# An antibody Fv against Escherichia coli tRNA-specific adenosine deaminase

The Fv covers a surface of helices, strands and loops on the CMP/dCMP-type deaminase domain of tRNA-specific adenosine deaminase from Escherichia coli O6:H1. This surface combines an aliphatic patch with exposed aromatic rings and several arginines.

Target sequence: FSHEYWMRHAMTLAKRAWDEREVPVGAVLVHNNRVIGEGWNRPIGRHDPTAHAEIMALRQGGLVMQNYRLIDATLYVTLEPCVMCAGAMIHSRIGRVVFGARDAKTGAAGSL

Starting Fv: VH: QVQLVQSGAEVKKPGASVKVSCKAFGYTFTGYNIHWVRQAPGQGLEWVGWIMPEDGGTNYAQKFQGRVTMTRDTSISTAYMELSRLRSDDTAVYYCARAIGLHTPLDIWGQGTMVTVSS VL: DIQMTQSPSSVSASVGDRVTIACRASESIYELLNWYQQRPGKAPQLLIYAASNLQSGVPSRFSGSGSGTDFTLTINSLQPEDFATYYCQQERKEPLTFGGGTKLEIK

All structures and binding outcomes here are computed, not measured. Residues are numbered sequentially along each chain. Binder residues carry the label VH or VL, and unlabelled residues belong to the target. Each mutant is built on and compared with the current lead, initially the starting Fv.

1. VH W50->Q is predicted to bind far worse. The CDR-H2 tryptophan only grazes R16, and glutamine makes no lasting target contact, but VH L102 also loses its packing against R16 and W40. The large ring probably supports CDR-H3, so its own contacts understate its role.

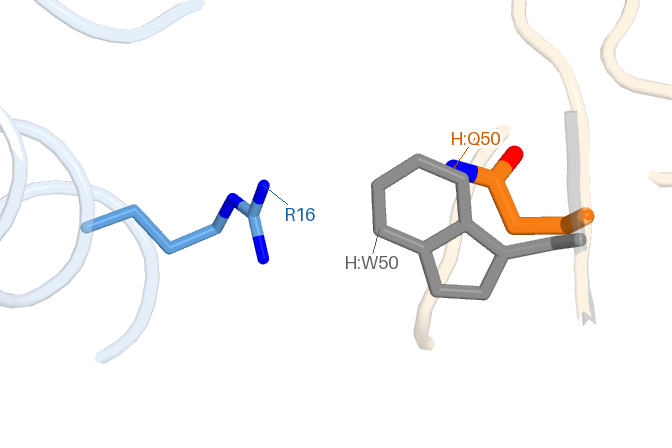
VH W50->Q near target R16, with the old side chain gray, the new one orange and target residues blue. In every panel, a dashed line is a polar contact in that particular model; the text follows the consensus of the predictions, so the two can differ.

2. VH I100->P + VH H103->G is predicted to bind far worse. In the current lead, VH I100 rests against V35, I36 and V64 and hydrogen-bonds to Q60 through its backbone, while VH H103 hydrogen-bonds to R16. The mutant cannot be placed reliably, and either CDR-H3 substitution could be responsible.

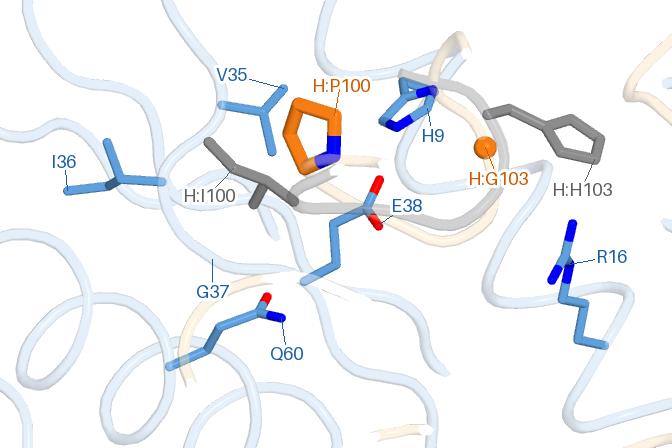
VH I100->P + VH H103->G with target R16, V35, I36 and Q60.

3. For VH D55->R + VL N53->R, predicted binding is much worse. The aspartate forms salt bridges with R42 and R46, and the asparagine lies against F1. No dependable complex emerges for the mutant. Repulsion between arginines is a plausible cause, although the two substitutions are not separated.

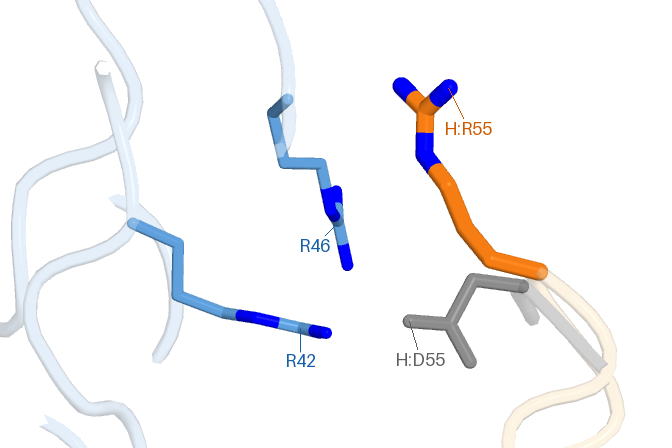
VH D55->R, laid onto the current lead's pose, beside target R42 and R46.

4. VH E54->D leaves predicted binding about the same. Both acids form a salt bridge with R46, suggesting that this CDR-H2 position tolerates a side chain shorter by one methylene. The substitution is not kept.

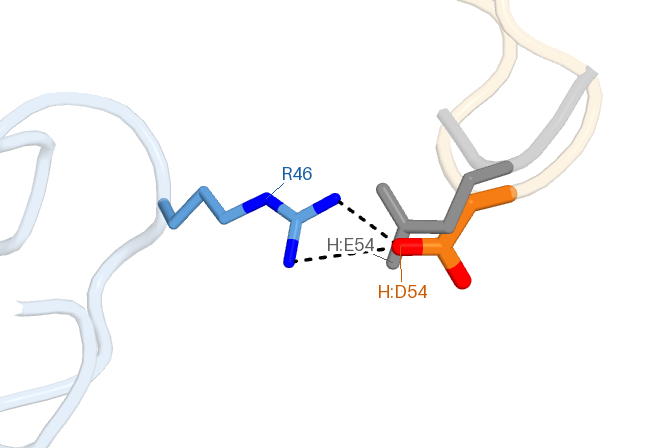
VH E54->D beside target R46.

5. VH L102->P + VH T104->S is predicted to bind worse. Proline preserves the contacts with R16 and W40 but, lacking an amide hydrogen, loses the backbone hydrogen bond to E38. Serine trades threonine's packing against V35 for a hydrogen bond to E38, while VH I100 gains contact with G37 and E38. Either loss might outweigh these gains.

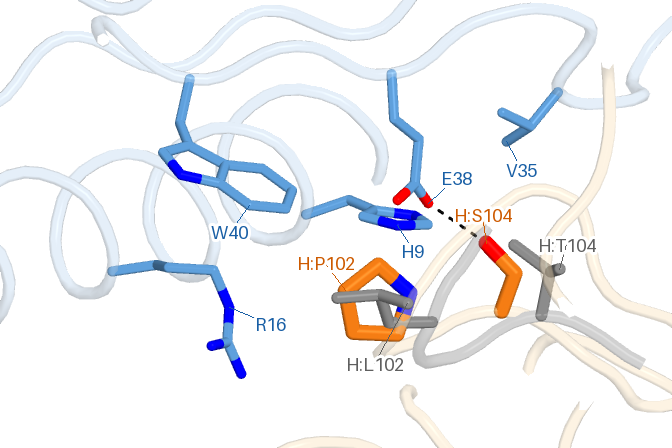
VH L102->P + VH T104->S with target R16, V35, E38 and W40.

6. With VH D55->K + VL E31->L, the Fv is predicted to bind far worse. Both original acids pair with arginines: VH D55 with R42 and R46, and VL E31 with R8, while also touching Y5. The mutant's placement is uncertain, but reversing one charge and removing another probably suits this basic surface poorly.

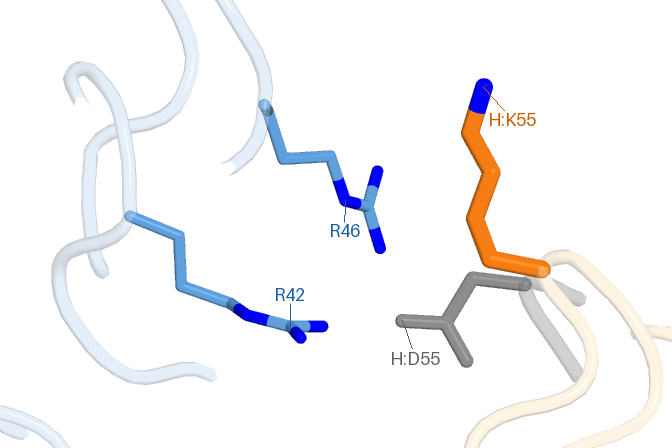
VH D55->K, superimposed on the current lead's pose, near target R42 and R46.

7. VH G31->S is predicted to bind much worse. The CDR-H1 glycine hydrogen-bonds to Q60 through its backbone, and the serine mutant has no well-defined binding mode. Even a small side chain may crowd the target here or disfavor a backbone conformation open to glycine.

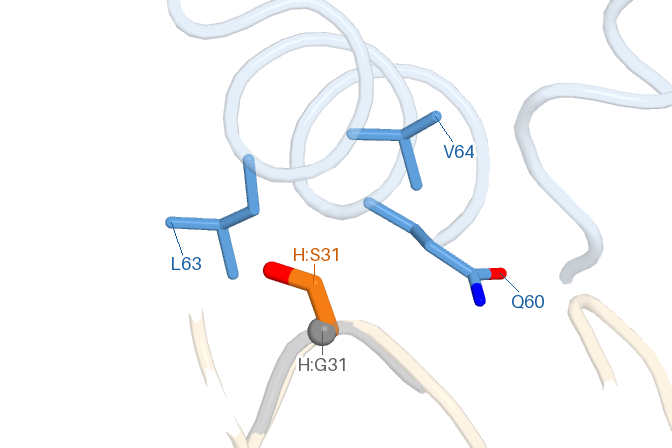
VH G31->S, laid onto the current lead's pose, with target Q60, L63 and V64.

8. VH T104->I + VL Y49->R gives far worse predicted binding. The threonine normally meets V35, and the framework tyrosine lies against R34. An arginine could repel R34, and isoleucine could crowd V35, but without a reliable mutant structure both explanations remain tentative.

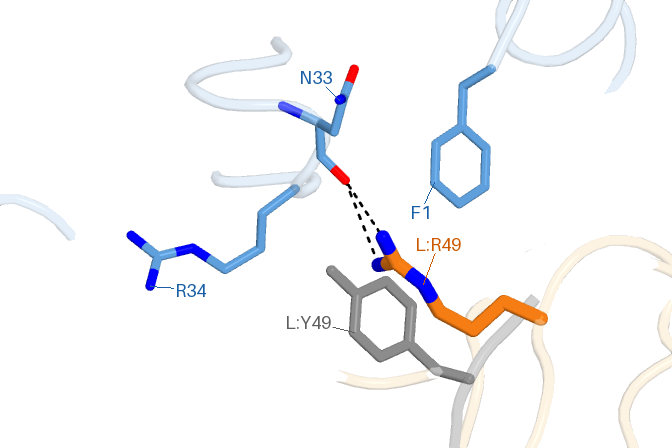
VL Y49->R with target F1, N33 and R34.

9. VH G31->Y + VH I100->P is predicted to bind far worse. Both original residues present their backbones to Q60, and the isoleucine also covers the aliphatic patch. A bulky ring and a constraining proline could each disturb this arrangement, though the mutant's contacts cannot be assigned.

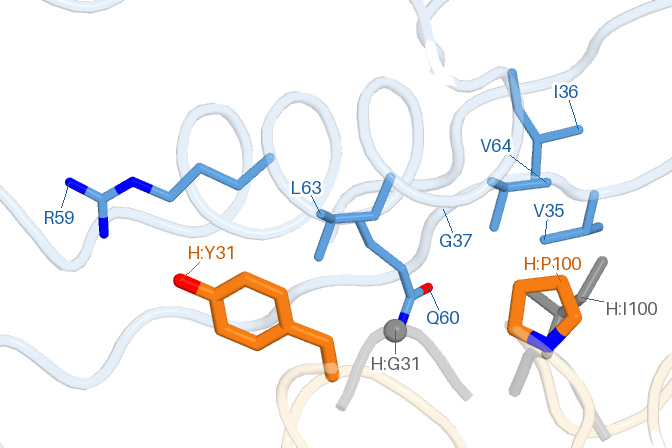
VH G31->Y + VH I100->P with target V35, I36, Q60 and V64.

10. For VH M52->E + VH I100->P, the prediction is again much worse binding, with no trustworthy complex. Glutamate puts a charge where methionine offers W40 a flexible, nonpolar partner. Its effect cannot be separated from that of the proline. The starting Fv remains the current lead.

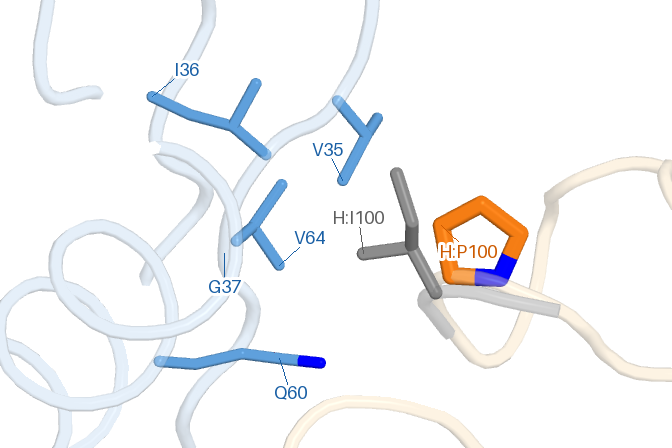
VH I100->P, superimposed on the current lead's pose, near target V35, I36, Q60 and V64.

11. VL Q55->E is predicted to bind better. A hydrogen bond from CDR-L2 to R34 becomes a salt bridge, while VL Y49 gains contact with F1 and VL A50 with Y5. Glutamate has nearly the shape of glutamine, so it probably adds charge attraction without disturbing the fit. This mutant becomes the current lead.

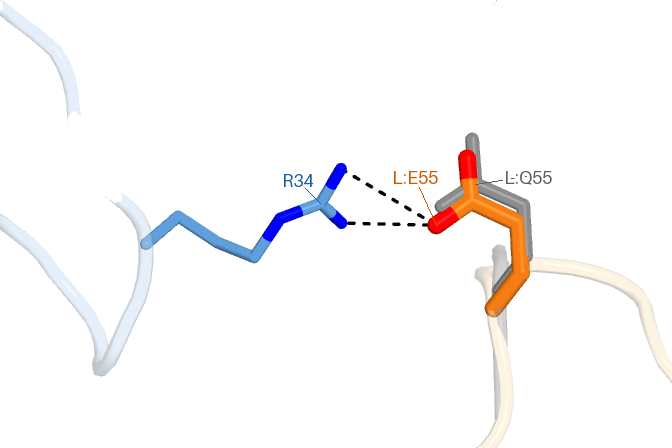
VL Q55->E beside target R34.

12. VL L32->F makes little difference to predicted binding. Leucine contacts Y5, whereas phenylalanine reaches R8 and H9 farther along the helix, and VL Y49 loses contact with F1. The gains and losses appear to balance, and the current lead is unchanged.

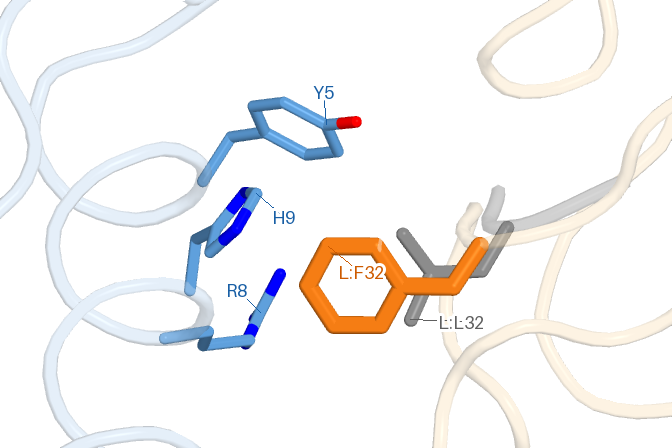
VL L32->F with target Y5, R8 and H9.

13. VH I100->P alone is predicted to bind far worse. No reliable arrangement replaces isoleucine's contacts with V35, I36, V64 and Q60. Proline probably covers the patch poorly or distorts the loop. This substitution could suffice to explain mutants 2, 9 and 10, which therefore say little about its partners.

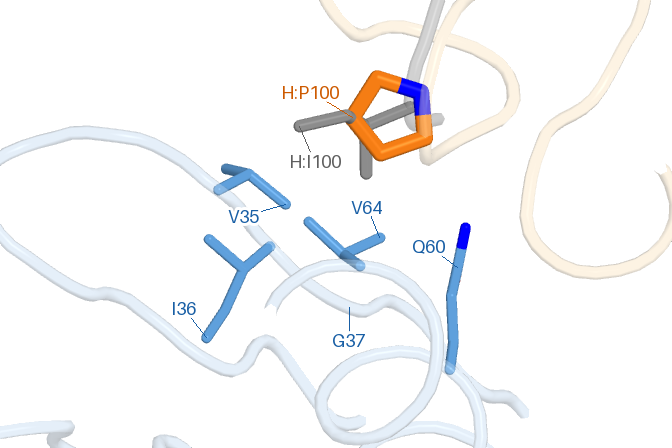
VH I100->P with target V35, I36, G37, Q60 and V64.

14. VH L102->P + VL L32->F is predicted to bind better. Proline again keeps R16 and W40 while giving up the hydrogen bond to E38, and the CDR-L1 contact shifts from Y5 to H9. VH I100 now reaches G37, and VH H103 reaches H9 and T12, although VL Y49 loses F1 and VL A50 loses Y5. Since phenylalanine alone is neutral, proline appears to help in its company, perhaps by settling CDR-H3 against the target. That benefit may depend on context, given mutant 5. Both substitutions enter the current lead.

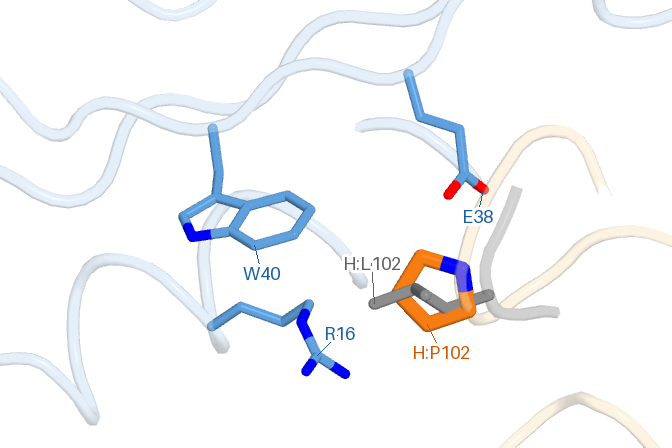
VH L102->P with target R16, E38 and W40.

15. With VH G57->E + VL Y49->W, predicted binding is better. Where glycine has no stable contact, glutamate forms salt bridges with R42 and R46, despite approaching the like-charged E20. Tryptophan retains R34 and extends to F1. Elsewhere, VH E54 loses its salt bridge to R46, VH T28 gains a hydrogen bond to the L63 backbone, VL F32 reaches T12, and VL A50 shifts from F1 to Y5. The added charge, the broader ring or both may be responsible, and both are carried forward.

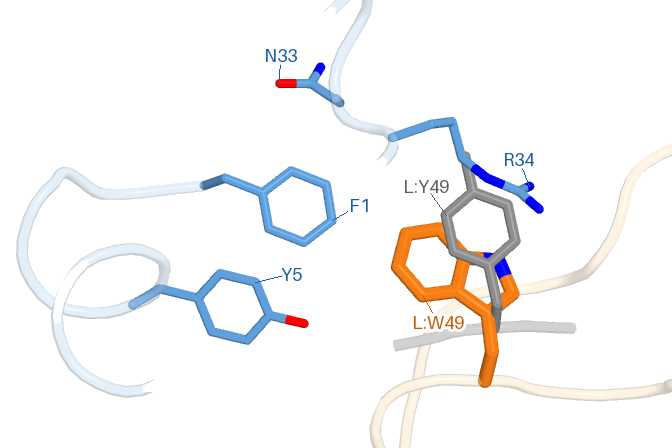
VL Y49->W with target F1, Y5, N33 and R34.

16. VH H103->S + VL E94->T is predicted to bind far worse. Histidine sits against T12 and L13 and hydrogen-bonds to R16, which also forms a salt bridge with the glutamate. Serine only skims H9 and R16, threonine scarcely reaches R16, and VH I100 loses V64. Stripping R16 of both polar partners probably contributes, though neither substitution is tested alone.

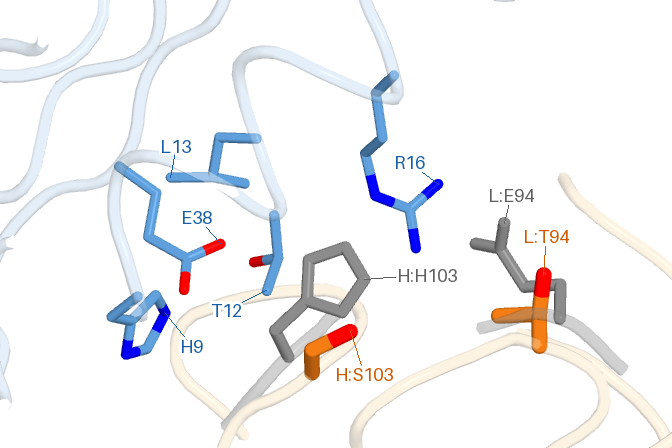
VH H103->S + VL E94->T with target H9, T12, L13 and R16.

17. VH T28->W + VL E31->W is predicted to bind about as well as the current lead. The VH tryptophan keeps contact with L63 and Q66 but loses the hydrogen bonds to them. The VL tryptophan lies against Y5 and R8 without the salt bridge. Larger contact surfaces may offset the lost polar bonds, but neither substitution is kept.

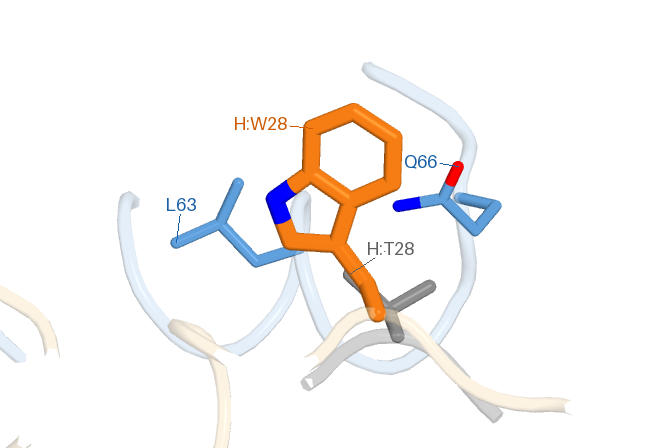
VH T28->W beside target L63 and Q66.

The best design is mutant 15, which carries VH G57->E + VH L102->P + VL L32->F + VL Y49->W + VL Q55->E. Its interface is modelled with confidence, and it is predicted to bind far better than the starting Fv.

Final Fv: VH: QVQLVQSGAEVKKPGASVKVSCKAFGYTFTGYNIHWVRQAPGQGLEWVGWIMPEDGETNYAQKFQGRVTMTRDTSISTAYMELSRLRSDDTAVYYCARAIGPHTPLDIWGQGTMVTVSS VL: DIQMTQSPSSVSASVGDRVTIACRASESIYEFLNWYQQRPGKAPQLLIWAASNLESGVPSRFSGSGSGTDFTLTINSLQPEDFATYYCQQERKEPLTFGGGTKLEIK

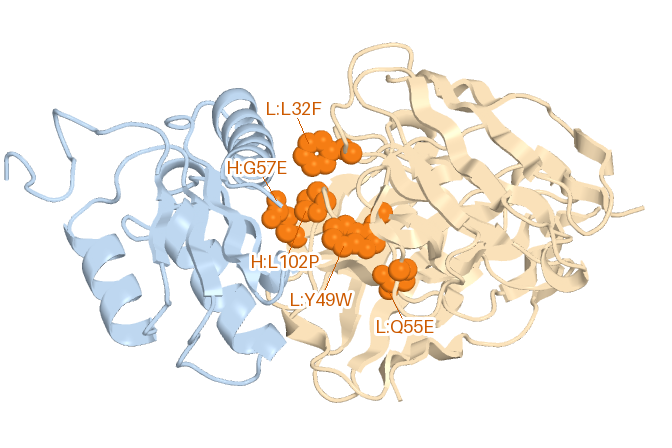
The final complex, with the target pale blue, the binder pale orange and side chains that differ from the start as orange spheres.

Against this target, the predictions favor acids facing the arginines: VH D55 and VH E57 at the R42 and R46 pair, VL E55 at R34, and VL E94 at R16. Of these, only VL E55 has its benefit shown by a single substitution. Near R8, tryptophan appears able to stand in for VL E31.

They also favor a branched hydrophobic side chain at VH 100, over V35, I36 and V64, along with glycine at VH 31 and a supporting tryptophan at VH 50. Histidine at VH 103 supplies both packing and a hydrogen bond to R16. Proline at VH 102 and aromatic rings at VL 32 and VL 49 are favored in the combinations carried forward.

The predictions argue against proline at VH 100, a side chain at VH 31 and glutamine at VH 50. On the less direct evidence of paired substitutions, they also disfavor positive charges facing the target's arginines and the shortening of both polar partners of R16.